The target was intracellular protease I, and the binder was a 70-residue minibinder.

Target sequence: MSRIAVLITDMFEDIEYTKPAEAFRAAGHDLVHVGLSAGETVHGKEKRTPVTIDRAAADVSVDEFDALLIPGGYSPDKLRAHDAPVEFVRRFVESGKPVLTICHAPQLLITAQVLEGRKVTGWKSIIQDIRNAGAEYVDREVVVDGNLVSSRKPEDIPAFIAASLEKLKEAAVAVPR

Starting binder sequence: DFFFDDDDGDGPDGRERRRLLRLLREGFQLARNGQNARARRIIAILRARSDYLDDDEQFLVDALDYFANR

Here is the predicted structure of the unmutated complex.
């Protein structure tokens, strides 16, 4: 059973959270919402899907989790304005544990300065930002580069879920519990 | 509850829809546990009854299909 940190705040893309969350829970994984303030309820940008934050990013460590999910929308841009979420992302990527990103979520990876030499995809509006950060942008529905799984947009969600679940399965076999 | 329910009607269509959503959840668990042949049989049922599933739920069936077929 993997314990997945979901790094999330206000104005996330509803379906980029809800469908991965449903699939990961159906596969028997546990989700912990990591955000700016514990107890805060944040809302999706399209349908105001409520998500209650379980833990503040300032109060967690990578050791508590097996993987990181970052949904898109405006949420990554809001989070990257704060040091604690950015540091959490940086340490997560450096740990080698799965980091699962979609849409705008690579904005956090850019700010964390962890994309040099990596292959990644993301939402079309940030292609040049990804390249400026030293990454190779790959225009595919899923890009897997070591511990990074990335997708571009809502239409990629089925492939994103499948690649993410496979990455979680591989990580569980490699690390005894 | 692993899925959002917008309509929990008690009629035969509502009961069939809830049954199909339970099968979808089981399919993910089977595929995670390496029981891909059983997961594929569930996928076949879900595809045959796709008119009971909304577009978001069909996205999940597509994800299960990707996952069960590696």
């Amino acid at each position: 059973m993997s314990r997945i940190a979901v790094l999330i705040t206000d104005m996330f893309e509803d379906i980029e959270y809800t469908k991965p969350a449903e699939a990961f829970r159906a596969a028997g994984h546990d989700l912990v919402h990591v955000g700016l303030s514990a107890g805060e309820t944040v809302h999706g940008k399209e349908k105001r899907t409520p998500v209650t934050i379980d833990r503040a990013a300032a109060d967690v460590s990578v050791d508590e989790f097996d993987a990181l999910l970052i949904p898109g929308g405006y949420s990554p841009d809001k989070l990257r304005a704060h040091d604690a979420p950015v540091e959490f992302v940086r340490r997560f990527v450096e740990s080698g544990k799965p980091v699962l990103t979609i849409c705008h979520a690579p904005q956090l990876l850019i700010t964390a300065q962890v994309l040099e030499g990596r292959k990644v995809t993301g939402w079309k509006s940030i292609i040049q930002d990804i390249r400026n950060a030293g990454a190779e942008y790959v225009d595919r529905e899923v890009v897997v580069d070591g511990n990074l799984v990335s997708s571009r947009k809502p239409e990629d969600i089925p492939a994103f879920i499948a690649a993410s679940l496979e990455k979680l399965k591989e990580a569980a076999v490699a690390v005894p519990r | 509850d692993f899925f959002f329910d917008d309509d929990d009607g008690d009629g035969p269509d509502g009961r069939e829809r809830r049954r199909l959503l339970r099968l979808l959840r089981e399919g993910f668990q089977l595929a995670r546990n390496g029981q891909n042949a059983r997961a594929r049989r569930i996928i076949a049922i879900l595809r045959a009854r796709s008119d009971y599933l909304d577009d978001d739920e069909q996205f999940l069936v597509d994800a299960l299909d990707y996952f069960a077929n590696r």

The site lay across two helical stretches of the target, one from I15 to A27 and the other from I157 to K169, along with loop residues M1 and K47. Every structure and outcome here was computed, and none was measured. The starting design, which the prediction could not place on the target with confidence, served as the first running best.

## Trial 1: F4T and G34H

The binder loop mutations F4T and G34H together were predicted to be harmless, ranking about level with the start. One traded an aromatic ring for a small polar group, and the other added a ring where there had been no side chain. With no reliable pose before or after, there were no contacts to interpret. Neither mutation was kept.

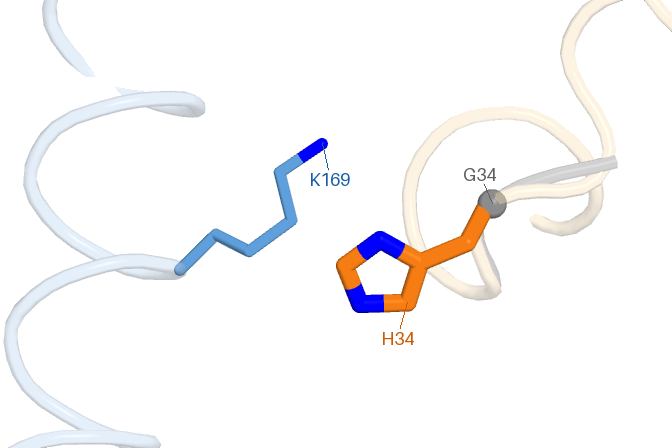
G34H is shown near target K169, with the old side chain in gray, the new one in orange and target residues in blue. In every panel, a dashed line is a polar contact in that particular model; the text counts only contacts that most of the models share.

## Trial 2: F28W

F28W, in the binder's second helix, ranked lower than the start and was dropped. Tryptophan offered a larger aromatic surface, but the binder's placement remained uncertain, so contacts could not explain the decline.

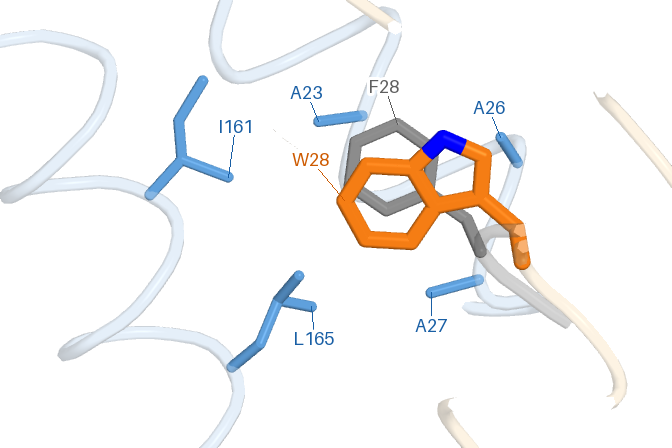
F28W is shown with target A23, A26, A27, I161 and L165.

## Trial 3: F67Y

F67Y, in the binder's fourth helix, left the ranking essentially unchanged. It preserved the ring and added a hydroxyl, and there was still no dependable pose. The start remained the running best.

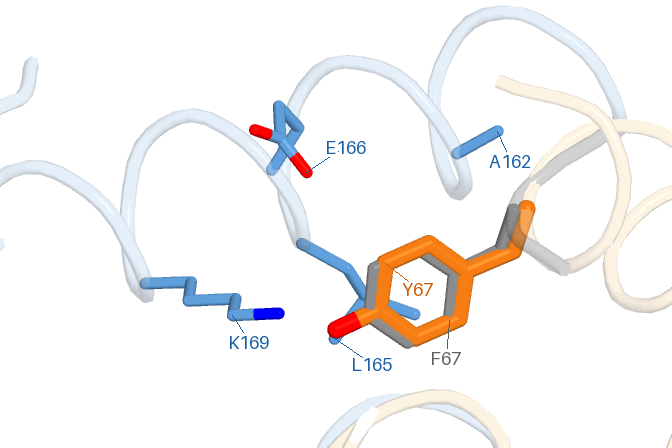
F67Y is shown with target A162, L165, E166 and K169.

## Trial 4: Y66L

Y66L, also in the fourth helix, came out far ahead in the prediction. The binder now took up a confident position, with L66 resting against target P158, A159 and A162. Proline and alanine present compact, nonpolar surfaces, and leucine probably fitted them better than the long, rigid tyrosine with its polar tip. This design became the running best.

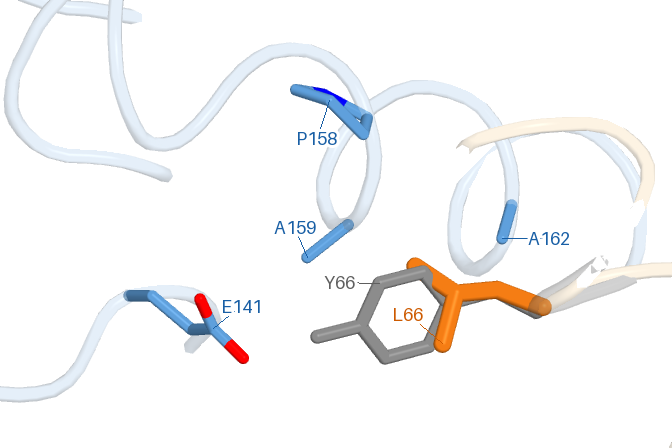
Y66L is shown with target E141, P158, A159 and A162.

## Trial 5: L60F

L60F, in the fourth helix, was inferior to the running best by the score. The ring touched the same target residues as leucine had, K19, E22 and A23, but contacts shifted around it. Binder Q29 and R32 gained contact with target A27 and H29, respectively, and binder D56 exchanged packing against target K19 for a salt bridge. Meanwhile, binder F59 lost target I15, and binder D62 lost target P158. The bulkier ring may have nudged the helix out of place, so leucine stayed.

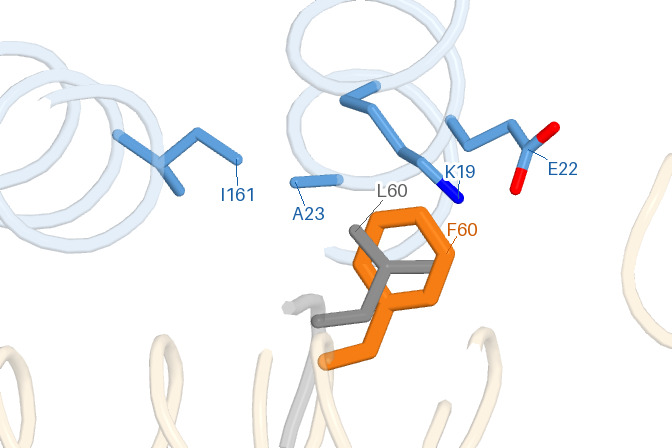
L60F is shown with target K19, E22, A23 and I161.

## Trial 6: F28L

F28L, in the second helix, was predicted to be very harmful and was discarded. Binder F28 had spanned target A23, A26, A27 and L165, bridging both helical stretches of the site. With leucine, the prediction no longer settled on a pose. Being nonpolar was apparently not enough here, and the reach and flat face of phenylalanine seemed to matter.

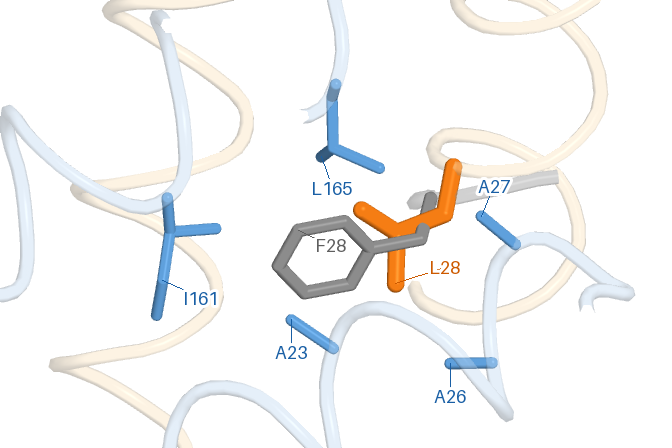
F28L is shown with target A23, A26, A27, I161 and L165.

## Trial 7: L60N

With L60N, the design ranked far lower. Asparagine still touched target K19 and made a hydrogen bond to its backbone, but it gave up leucine's packing against E22 and A23. A polar group must shed water to enter an interface, and the new bond probably repaid neither that cost nor the lost packing. The running best was unchanged.

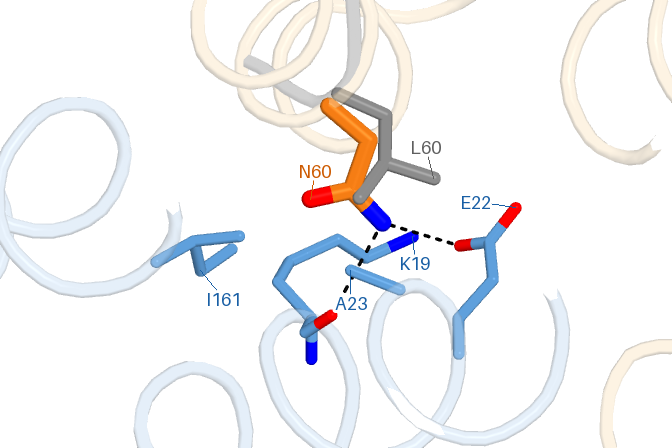
L60N is shown with target K19, E22, A23 and I161.

## Trial 8: F59H

F59H, in the fourth helix, came out far behind in the prediction. Phenylalanine had lain against target I15, I157 and P158, whereas histidine only grazed K19 and P158. Binder L60 also lost its contact with target A23. The smaller, more polar ring was likely a poor partner for this hydrocarbon patch, and it was not retained.

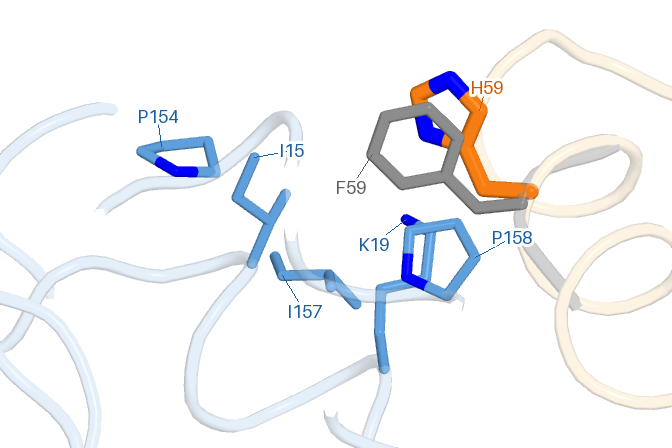
F59H is shown with target I15, K19, P154, I157 and P158.

## Trial 9: F67I

F67I proved far inferior by the score and was set aside. Binder F67 had covered target A162 and L165, and with isoleucine the placement of the whole binder became uncertain. The shorter, branched side chain may have been unable to cover the same surface as a ring.

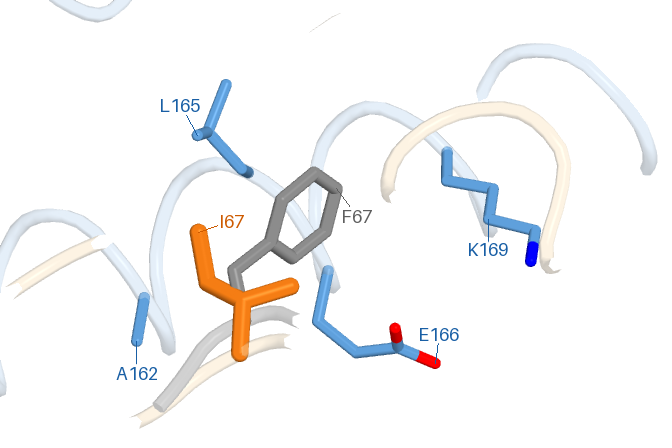
F67I is shown with target A162, L165, E166 and K169.

## Trial 10: R32A and N36D

R32A in the second helix and N36D in the third were together predicted to be helpful. Arginine had packed against target A27 and hydrogen-bonded to its backbone, and alanine kept only the packing. Binder position 36 had no consistent target contact with either side chain, while binder L60 lost target A23.

These contacts did not explain the gain, and neither mutation was tried alone, so neither could take the credit. The arginine's hydrogen bond did appear dispensable in this setting. Both mutations entered the running best.

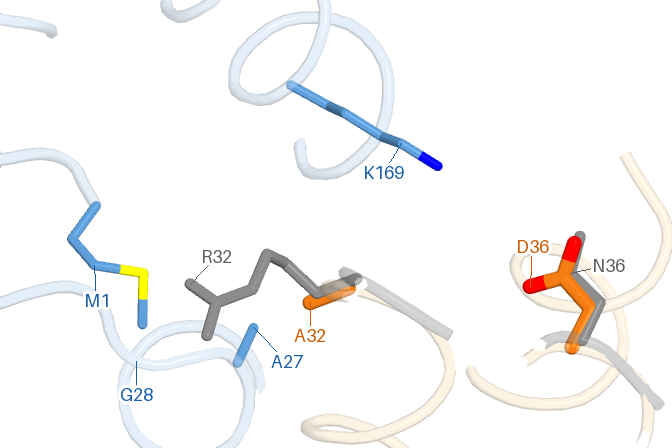
R32A and N36D are shown with target M1, A27, G28 and K169.

## Trial 11: A63E

A63E, in the fourth helix, ranked far below the running best. Glutamate kept alanine's contacts with target P158 and I161 and added a hydrogen bond to the backbone of A162. Binder D56 formed a salt bridge with target K19, and binder F59 gained target K19 and I161. On the second helix, however, binder R25, F28 and A32 lost target A26, A23 and A27, respectively.

A long, charged side chain in this close nonpolar spot probably tilted the binder and loosened its other contacting helix. Alanine stayed.

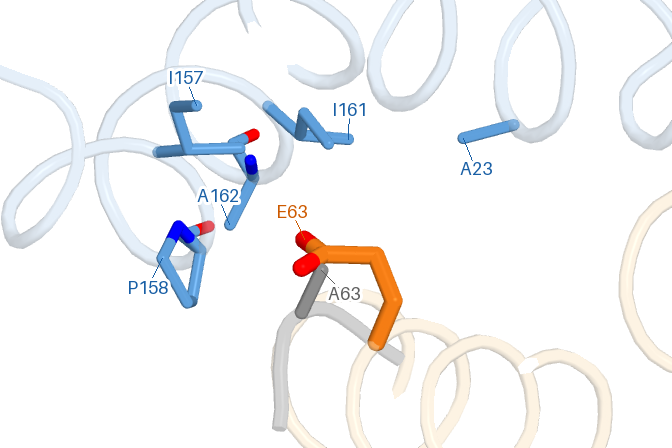
A63E is shown with target A23, I157, P158, I161 and A162.

## Trial 12: F28E and L60H

The pair F28E and L60H fell far behind in the prediction and was not kept. Binder F28 had been touching target A23, A26 and L165, and binder L60 had been touching target K19. Afterward, no reliable pose remained. Both mutations put polar groups in place of nonpolar packing, a plausible cause, though their separate effects were unknown.

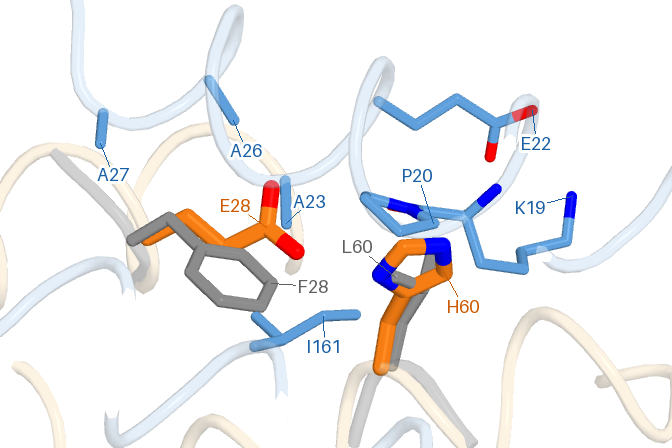
F28E and L60H are shown with target K19, P20, E22, A23, A26, A27 and I161, with the variant laid onto the earlier design's pose.

## Trial 13: L66V

L66V was predicted to do substantial harm. Leucine had reached target P158, A159 and A162, but valine reached only A162. Valine is shorter and also less comfortable in a helix. Taken with the original tyrosine, this suggested a narrow preference for a medium-length aliphatic side chain, and leucine remained.

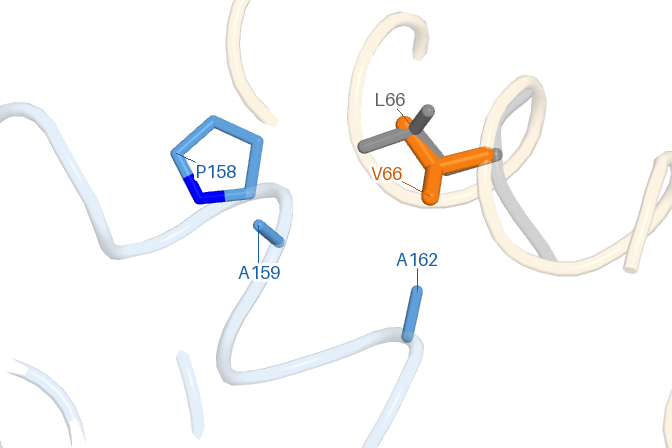
L66V is shown with target P158, A159 and A162.

## Trial 14: R25K

R25K, in the second helix, was about even with the running best by the score. Both side chains leaned on target A26. Each has a hydrocarbon stem and a positive tip, which likely made them interchangeable here. The running best kept its arginine.

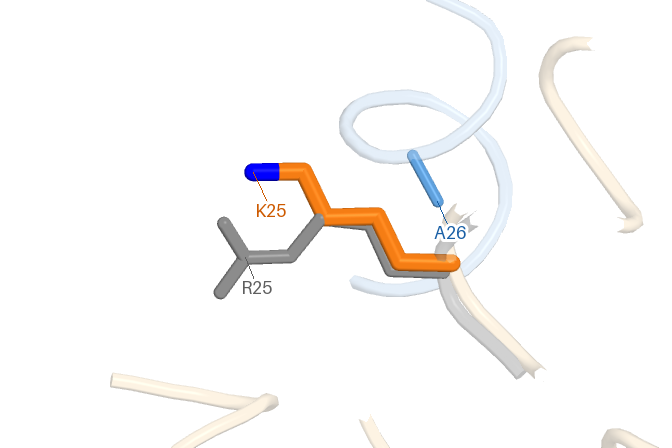
R25K is shown with target A26.

## Trial 15: F59I

F59I ranked higher than the running best. Isoleucine preserved the contacts with target I15, I157 and P158 and added K19, while binder L60 regained target A23. Set beside the histidine result, this suggested that the patch called for a nonpolar side chain and had no need of a ring. The more compact shape may have let the helix sit better. F59I was carried forward.

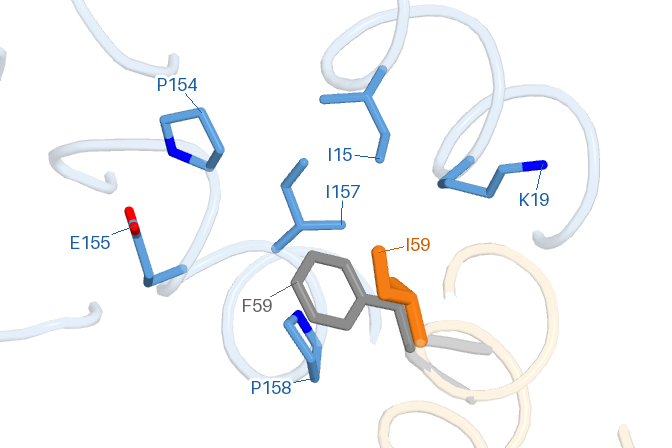
F59I is shown with target I15, K19, P154, E155, I157 and P158.

## Trial 16: A31D

A31D, in the second helix, was predicted to be strongly harmful and was dropped. Both side chains only brushed target K169, so aspartate gained no salt bridge, and binder L60 lost target A23. These small changes did not account for so large a decline. Aspartate's poor fit in helices, or an unpaired charge near the interface, may have contributed.

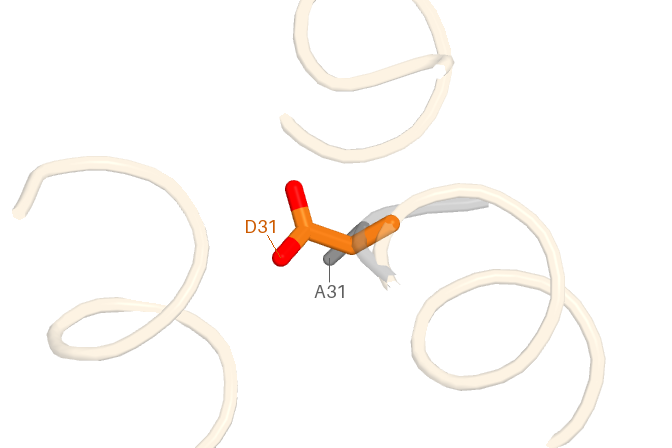
A31D is shown with no target residue close enough to be drawn.

## Trial 17: F28L and A32V

F28L with A32V, both in the second helix, came out behind in the prediction. Binder F28 had contacted target A23, A26, A27 and L165, and leucine held only A26. Valine touched target A27 as alanine had, and binder Q29 gained a hydrogen bond to the backbone of target A26.

The lost packing echoed the earlier F28L trial. The decline was milder this time, but the running best had changed in between, so valine could not be credited. Neither mutation was kept.

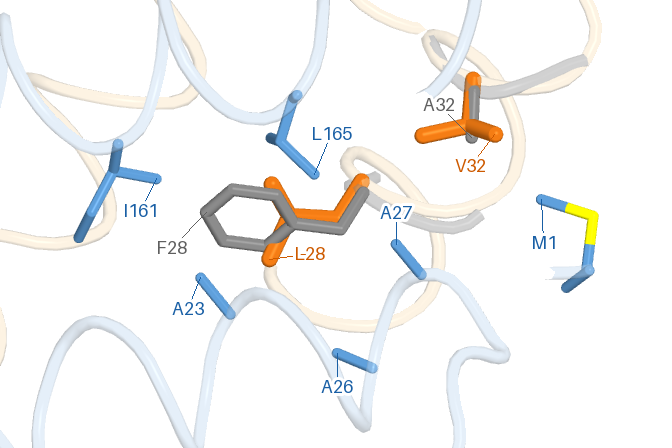
F28L and A32V are shown with target M1, A23, A26, A27, I161 and L165.

## What the target wanted

The best design overall came from trial 15 and carried R32A, N36D, F59I and Y66L. It ranked far higher than the start and had a confidently predicted interface.

Final binder sequence: DFFFDDDDGDGPDGRERRRLLRLLREGFQLAANGQDARARRIIAILRARSDYLDDDEQILVDALDLFANR

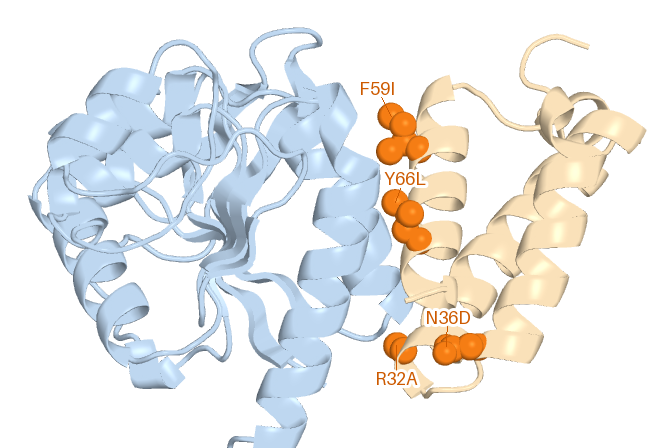
The whole final complex is shown with the target in pale blue, the binder in pale orange and the side chains that differ from the start as orange spheres.

The predictions favored a largely nonpolar face built on the binder's fourth helix. That meant isoleucine at 59 against target I15, K19, I157 and P158, and leucine at 60 against K19 and A23. It also meant a small alanine at 63 over target P158 and I161, leucine at 66 against P158 and A159, and phenylalanine at 67 over A162, L165 and E166. Binder D56, D62 and R70 added peripheral packing, though they were never varied.

On the second helix, the predictions favored phenylalanine at 28 to bridge target A23, A26, A27 and L165. Arginine or lysine served at binder position 25, and alanine sufficed at 32 alongside D36.

The predictions argued against polar or charged replacements at binder positions 31, 59, 60 and 63, even where a hydrogen bond or salt bridge appeared. They also disfavored shrinking the side chains at 28, 66 and 67, or placing a bulky ring at 60 or 66. Above all, they favored nonpolar side chains sized to each patch, with both binder helices resting on the target.